Q: An arginine on a helix marks one side of this site on a WYL domain-containing protein from Bacteroidota. The target sequence is: MAAVTPNIQFTLLVKIEGRLREFNFRKRSAQLYDVDTADEKGARFQFNWKEVDGAWEITSLANLPDWIRRNTSSLREKFHEHLL

The starting antibody Fv, numbered sequentially along each chain, is: VH: QVQLQQSDAELVKPGASVKISCKASGYTFKDAVIHWVKQKPEQGLEWIGYIYPGSGKAKYNEKFKGKATLTADKSSSTAYMQLNSLTSEDSAVYFCKMGLRSYWGQGTTLTVSS VL: DIVMTQSQKFMSTSLGNRVSVTCKASQNVGNDVAWFQQKPGQSPKTLIYSATERASGVPDRFTGSGSGTDFTLTINNVQSEDLAEYFCQQTSSGTFTFGGGTKLEIK

The predicted pose of the binder on its target:
């Protein structure tokens, strides 16, 4: 049977600019997650979270709001806390 | 250019402790995990654990809990691995490694001899 | 722990040939497998990650395949500089474990 990546999903709560934001992760590989989040009005945003040269980063910043784009450091810290 | 420079080879007596360093440059040290790997001649590679320097928190292979302690100093961009209660089974080359697919340090040879 | 088995400890081939190094996981690891090359006296070098992705600077003649439990590193057009030991590693969960290694000799 063709192998399928185990369905690993989790939610991280990250404080960004005074607001607690939910980021929903779905594992694609050891180096890649699909991430989904929403703003306070319910608009949804999706991006890829990939390990690049040893650090986890958002691989495409186009069409993402500034509260996501400017706060990858906070996301990275919570992500690594979860992996422990 | 990413570089991981490890401390020099060590010759130590059984029962002692040693602290091996891994100085990083060419990237943002706090953002990437540092893995540690043990290699004995003819016995292959063993993953010891990793540390995330951003938080200073580490995850260990159960086999190395109590043997190894991983720390990081963000101000000097240096990761450390301390090995305690050394025996001849700890004689090996130890590598630090950035991330899952990134650079390896040059290795530090530890010889534990009575 | 997930056991990674490289059933062939030694392999021998000739320049220009194709060789395949295999690795079996004791349970499903998805595509979370990396391949490393280690030449005598040197640090390991990452060749392949995520089962099929070549690391930067790795020649096209190195390819990775497989998923789940069965993984293969294929070296096409073997060159003299490919004399090395090759290791697989899983990074799916728990303790990240390596295969025992396969030493490639070039006749």
């Amino acid at each position: 049977m063709a192998a399928v990546t185990p369905n690993i999903q989790f939610t991280l709560l990250v404080k960004i600019e005074g607001r607690l934001r939910e980021f929903n992760f779905r594992k694609r590989s050891a180096q890649l997650y699909d991430v989904d989040t929403a703003d306070e009005k319910g608009a949804r945003f999706q991006f890829n979270w990939k390990e690049v040269d040893g650090a986890w980063e958002i691989t495409s910043l186009a069409n993402l709001p500034d509260w996501i784009r400017r706060n990858t450091s906070s996301l990275r810290e919570k992500f690594h806390e979860h992996l422990l | 250019q990413v570089q991981l420079q490890q401390s020099d080879a060590e010759l130590v007596k059984p029962g002692a402790s040693v602290k091996i360093s891994c100085k990083a440059s060419g990237y943002t040290f706090k953002d990437a995990v540092i893995h540690w790997v043990k290699q004995k001649p003819e016995q292959g590679l063993e993953w010891i654990g990793y540390i995330y320097p951003g938080s200073g928190k580490a995850k260990y292979n159960e086999k190395f809990k109590g043997k190894a302690t991983l720390t990081a100093d963000k101000s000097s961009s240096t990761a450390y691995m301390q090995l305690n209660s050394l025996t001849s089974e700890d004689s090996a080359v130890y590598f630090c490694k950035m991330g899952l697919r990134s650079y390896w340090g040059q290795g530090t040879t530890l010889t534990v001899s009575s | 722990d997930i056991v990674m088995t490289q059933s062939q400890k030694f392999m021998s081939t000739s320049l220009g040939n194709r060789v395949s190094v295999t690795c079996k996981a004791s349970q499903n690891v998805g595509n979370d497998v990396a391949w490393f090359q280690q030449k005598p006296g040197q640090s390991p070098k990452t060749l392949i990650y995520s089962a099929t992705e070549r690391a930067s600077g790795v020649p096209d003649r190195f390819t990775g395949s497989g998923s789940g439990t069965d993984f293969t590193l294929t070296i096409n057009n073997v060159q003299s500089e490919d004399l090395a030991e090759y290791f697989c590693q899983q990074t799916s969960s728990g303790t990240f474990t390596f295969g025992g290694g396969t030493k490639l000799e070039i006749k």

How do they meet?

A: That arginine, target R76, forms a salt bridge with heavy D31. The heavy chain also reaches target G54, H80 and L84, while the light chain meets target K27 through Q31. All structures and effects on binding here are computed from models, not measured.

Q: What does heavy Y to T at position 52 do?

A: Predicted binding is reduced. The CDR-H2 tyrosine lies against target R76 and H80, and the mutant cannot be placed reliably. Threonine probably covers too little of that helix.

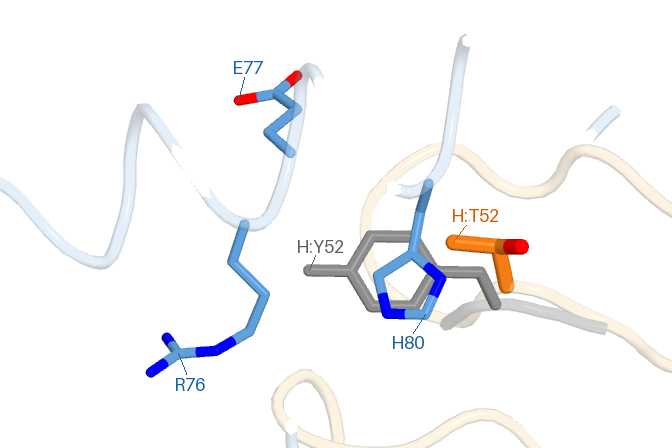
Heavy Y to T at position 52, overlaid on the earlier pose near target R76 and H80, with the old side chain gray, the new orange and the target blue. Dashes in these pictures mark polar contacts in a single prediction; the discussion ignores those that don't recur across predictions.

Q: Take heavy D to M at position 31, Y to F at 50 and L to G at 100, with light S to Y at 92.

A: The modelled interface deteriorates, leaving no dependable pose. Methionine cannot form a salt bridge with target R76, and glycine lacks the side chain that met target Q31, but no mutation is isolated.

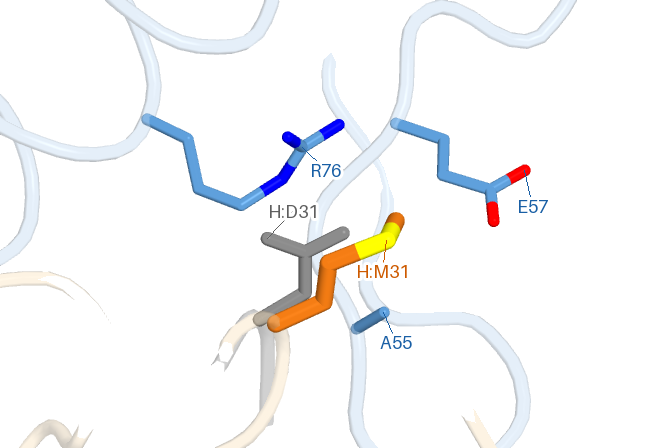
Heavy D to M at position 31 near target R76.

Q: What about light D to L at position 32, Y to F at 49 and S to L at 50?

A: Predicted binding is reduced, and the placement is uncertain. Light D32 pairs with target K27 and hydrogen-bonds to the target A30 backbone, while light S50 bonds to target Q31. Leucines can do none of this, a plausible cause.

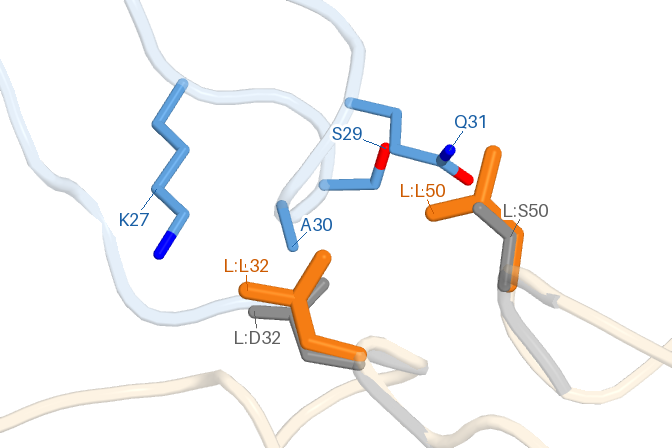
Light D to L at position 32 and S to L at 50, overlaid on the earlier pose near target K27, A30 and Q31.

Q: And light N to V at position 28, Y to A at 49 and T to Q at 91?

A: The modelled interface improves, making this the running best. Light V28 rests against target V4, which asparagine only grazed, and light Q91 brushes target A30 and Q31. The hydrophobic pairing may help, though light 49 and heavy L100 both lose contact with target Q31.

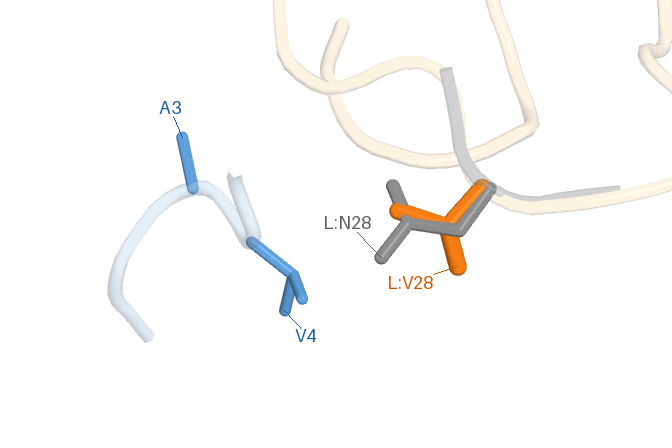
Light N to V at position 28 beside target A3 and V4.

Q: Does heavy Y to F at position 50 matter alone?

A: Predicted binding is essentially unchanged, so tyrosine stays. Phenylalanine loses steady contact with target L84, suggesting that contact contributes little here.

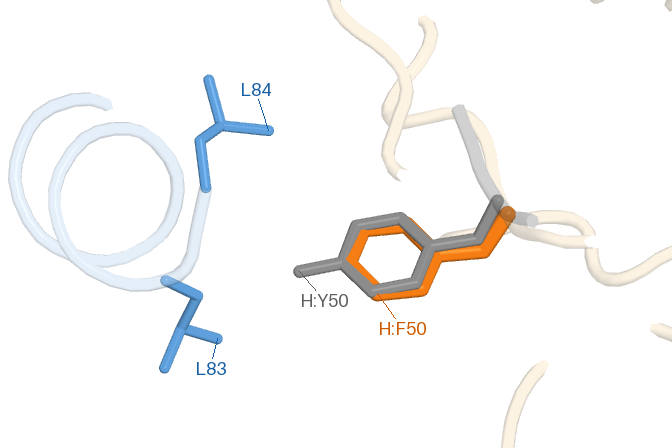
Heavy Y to F at position 50 near target L83 and L84.

Q: How does heavy R to S at position 101 fare?

A: Predicted binding is improved, and the mutation is kept. Serine preserves the hydrogen bond to target Q31. Heavy V33 gains a backbone hydrogen bond with target G54, and heavy L100 settles against target A30 and Q31. The smaller residue may let CDR-H3 sit closer.

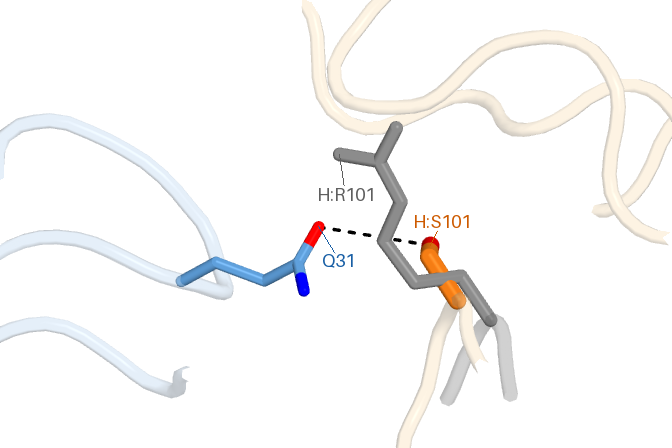
Heavy R to S at position 101 beside target Q31.

Q: What follows from heavy Y to W at position 52, G to R at 99 and L to R at 100?

A: The modelled interface deteriorates sharply, with no trustworthy pose. Heavy G99 and L100 lie by target E51, yet arginines bring no evident benefit from that acid. Their bulk, or tryptophan's against the helix, may be the obstacle.

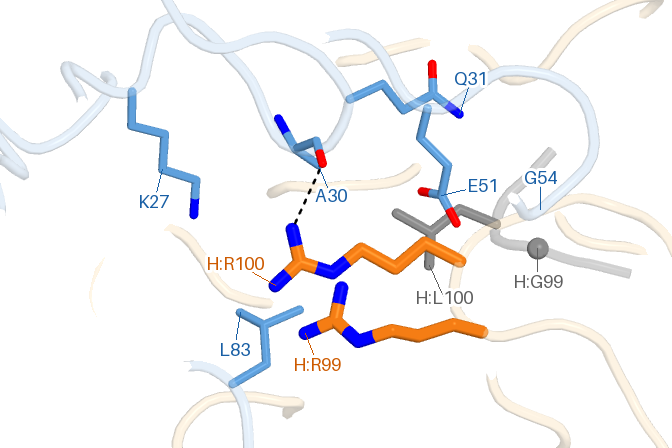
Heavy G to R at position 99 and L to R at 100 near target Q31, E51 and G54.

Q: Consider heavy D to E at position 31, Y to F at 52 and S to K at 102, plus light E to V at 53.

A: Predicted binding is greatly reduced. Heavy E31 and F52 preserve the helix contacts, and light 53 stays off the target. However, heavy 102 loses its hydrogen bond to target D53, and heavy V33 its bond to target G54. Disturbing that loop may be the cost.

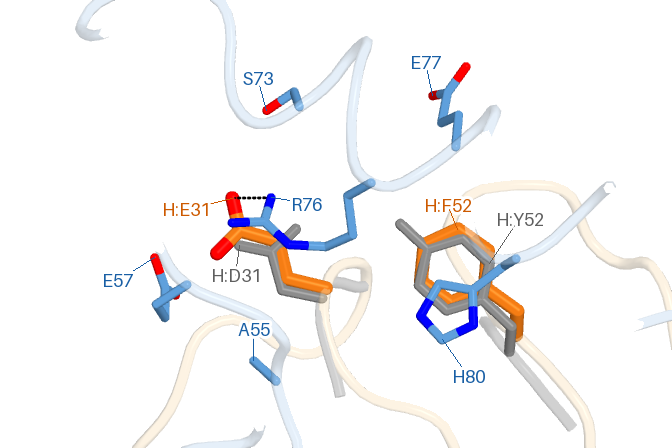
Heavy D to E at position 31 and Y to F at 52 near target R76, E77 and H80.

Q: And heavy Y to E at position 52, A to L at 58 and S to L at 101?

A: The modelled interface deteriorates badly, and no pose is convincing. Glutamate would put a like charge near target E77, and heavy L101 cannot make serine's hydrogen bond to target Q31. Heavy A58 only skims target L84. Their separate effects are unknown.

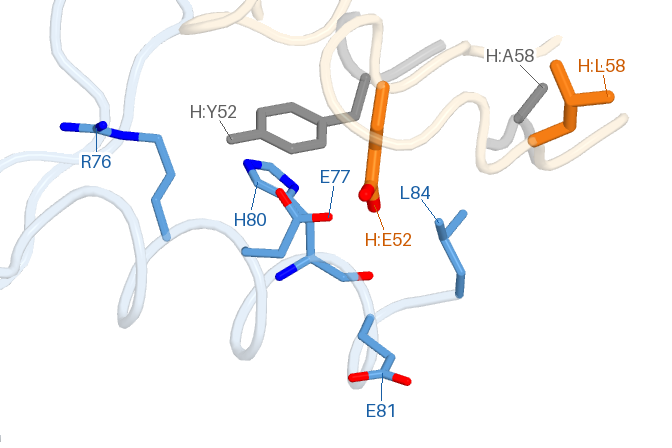
Heavy Y to E at position 52 and A to L at 58, overlaid on the earlier pose near target E77, H80 and L84.

Q: What about heavy D to S at position 31 and A to L at 32, with light N to T at 31?

A: Predicted binding is improved, giving a new running best. Heavy S31 trades the salt bridge for a hydrogen bond to target R76. Heavy L32 stays against target G54 but leaves A55, and light T31 has no lasting contact. These contacts don't explain the gain.

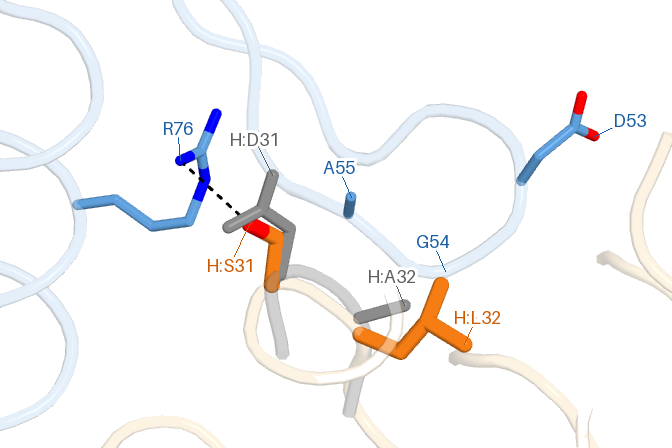
Heavy D to S at position 31 and A to L at 32 near target G54, A55 and R76.

Q: Suppose the heavy chain takes Y to R at position 52, G to R at 54, S to T at 55 and G to V at 99.

A: Predicted binding is much reduced, without a reliable placement. The tyrosine's hydrogen bond to target E77 goes, and arginines near target R76 may be repelled. Valine may also crowd CDR-H3.

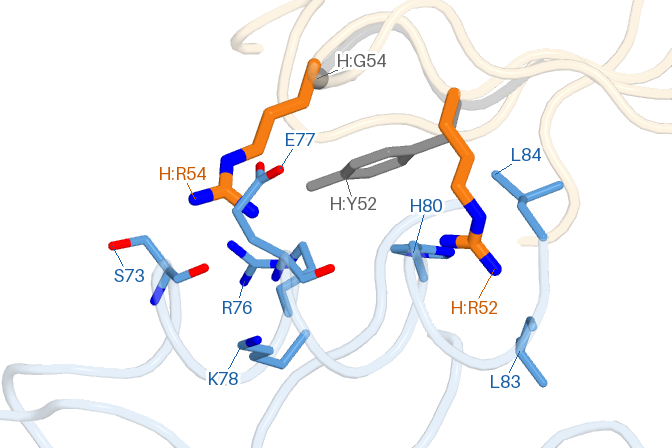
Heavy Y to R at position 52 and G to R at 54, overlaid on the earlier pose near target R76, E77 and H80.

Q: What does heavy G to N at position 99 do alone?

A: The modelled interface deteriorates severely, with no settled pose. Glycine only brushes target E51 and G54, so its value probably lies in its small size or backbone flexibility. That fits the arginine and valine mutants too.

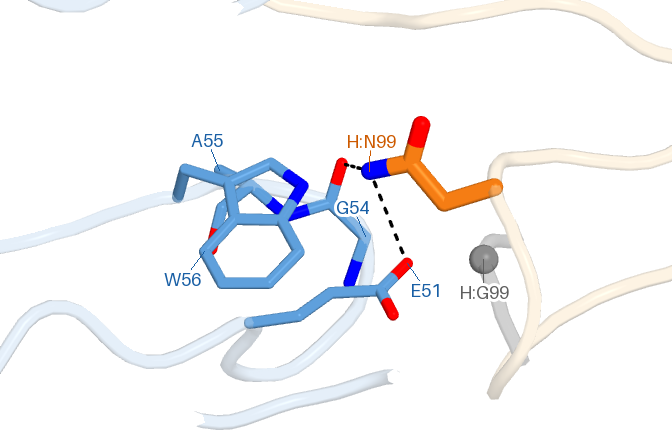
Heavy G to N at position 99 near target E51 and G54.

Q: How about heavy S to D at position 31, Y to T at 52 and S to A at 101, with light S to A at 50?

A: The modelled interface improves, and these mutations carry forward. Heavy D31 restores the salt bridge to target R76, while heavy T52 and V33 meet target H80. Heavy Y50 bonds to the target L83 backbone, and light D32 regains its salt bridge with target K27. Both alanines give up hydrogen bonds to target Q31. Threonine was unfavorable alone in the starting design, so its effect apparently depends on its surroundings.

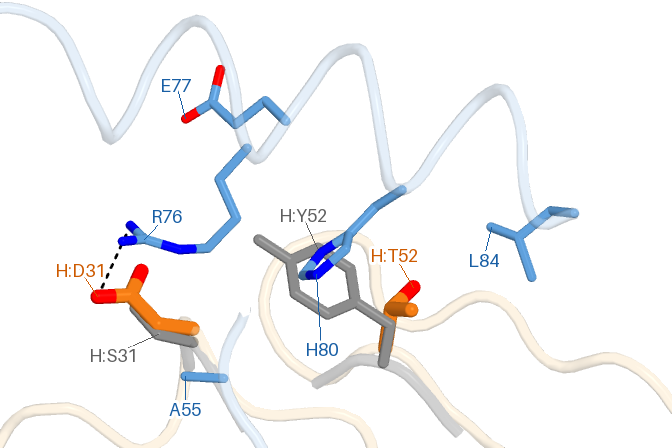
Heavy S to D at position 31 and Y to T at 52 near target R76 and H80.

Q: And heavy L to R at position 32 and Y to N at 103, with light D to F at 32?

A: Predicted binding is steeply reduced, and the pose becomes doubtful. Phenylalanine cannot replace aspartate's bonds to target K27 and A30, echoing the leucine mutant. The heavy mutations, beside target G54 and D53, may contribute too.

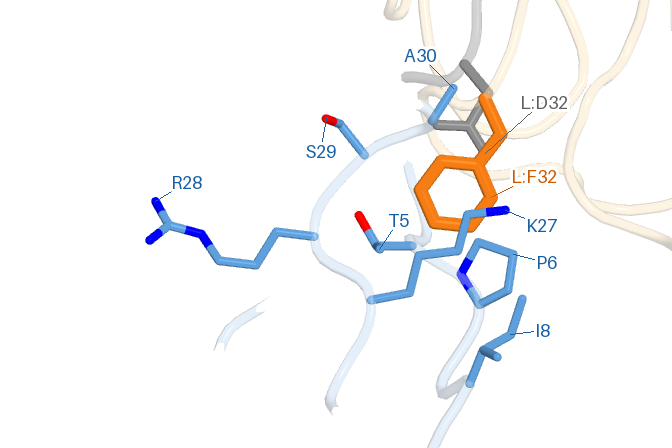
Light D to F at position 32 near target K27 and A30.

Q: What comes of heavy K to F at position 57 and Y to K at 103, with light G to K at 30?

A: The modelled interface deteriorates markedly as the pose shifts. Light 30 exchanges its backbone bond with target V4 for contacts with target T5 and P6. Heavy 57 leaves target L84, and heavy 103 drifts from target D53. The new contacts apparently don't compensate.

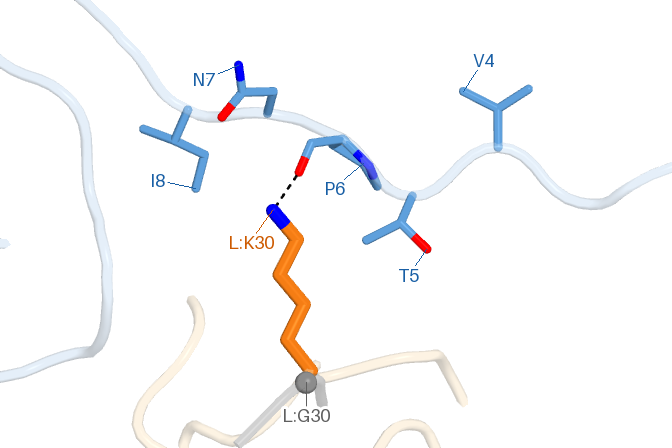
Light G to K at position 30 near target V4, T5 and P6.

Q: And light V to L at position 28?

A: Predicted binding is about unchanged, so valine remains. Its now faint contact with target V4 disappears, while light E53 gains a salt bridge to target K50.

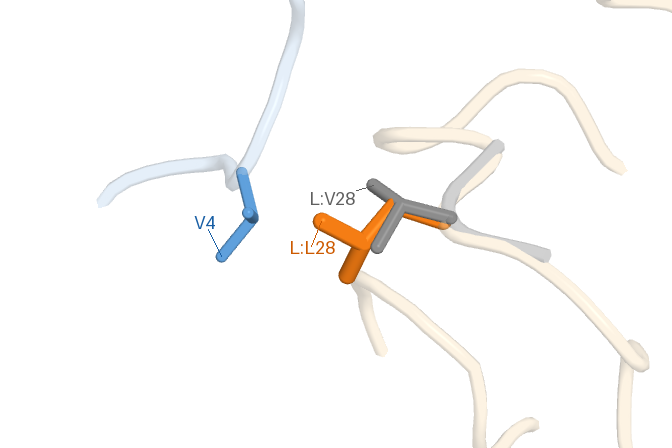
Light V to L at position 28 near target V4.

Q: Which design is best overall?

A: The running best with heavy T52 and A101. Its modelled interface is confident and greatly improved over the start: VH: QVQLQQSDAELVKPGASVKISCKASGYTFKDLVIHWVKQKPEQGLEWIGYITPGSGKAKYNEKFKGKATLTADKSSSTAYMQLNSLTSEDSAVYFCKMGLASYWGQGTTLTVSS VL: DIVMTQSQKFMSTSLGNRVSVTCKASQVVGTDVAWFQQKPGQSPKTLIAAATERASGVPDRFTGSGSGTDFTLTINNVQSEDLAEYFCQQQSSGTFTFGGGTKLEIK

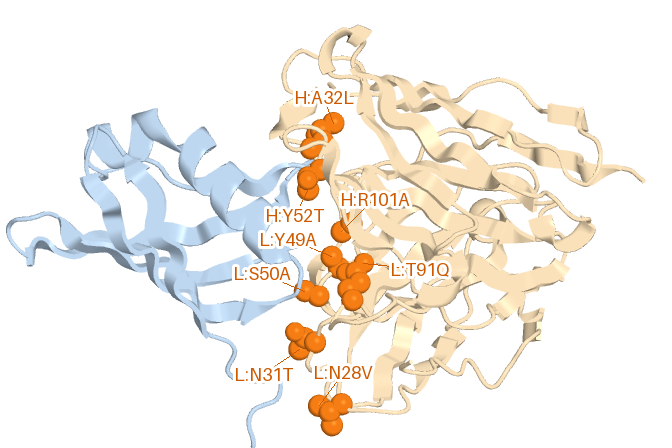
The final complex, with the target pale blue, the binder pale orange and side chains that differ from the start as orange spheres.

Q: What does this target want from a binder?

A: The predictions favor aspartates at heavy 31 and light 32, facing target R76 and K27, though serine also serves at heavy 31. They favor glycine at heavy 99 and a small residue at heavy 101, beside target Q31. Heavy L32, V33, M98 and S102 hold the target D53–G54 loop, uncharged heavy T52 meets target H80, and light Q91 bonds to target Q31. Backbone hydrogen bonds tie heavy V33, heavy L100 and light G30 to target G54, E51 and V4.

The clearest thing to avoid is a side chain at heavy 99. On evidence from combined mutations only, the predictions also disfavor hydrophobic residues at light 32, charge at heavy 52 and new long basic side chains in CDR-H3.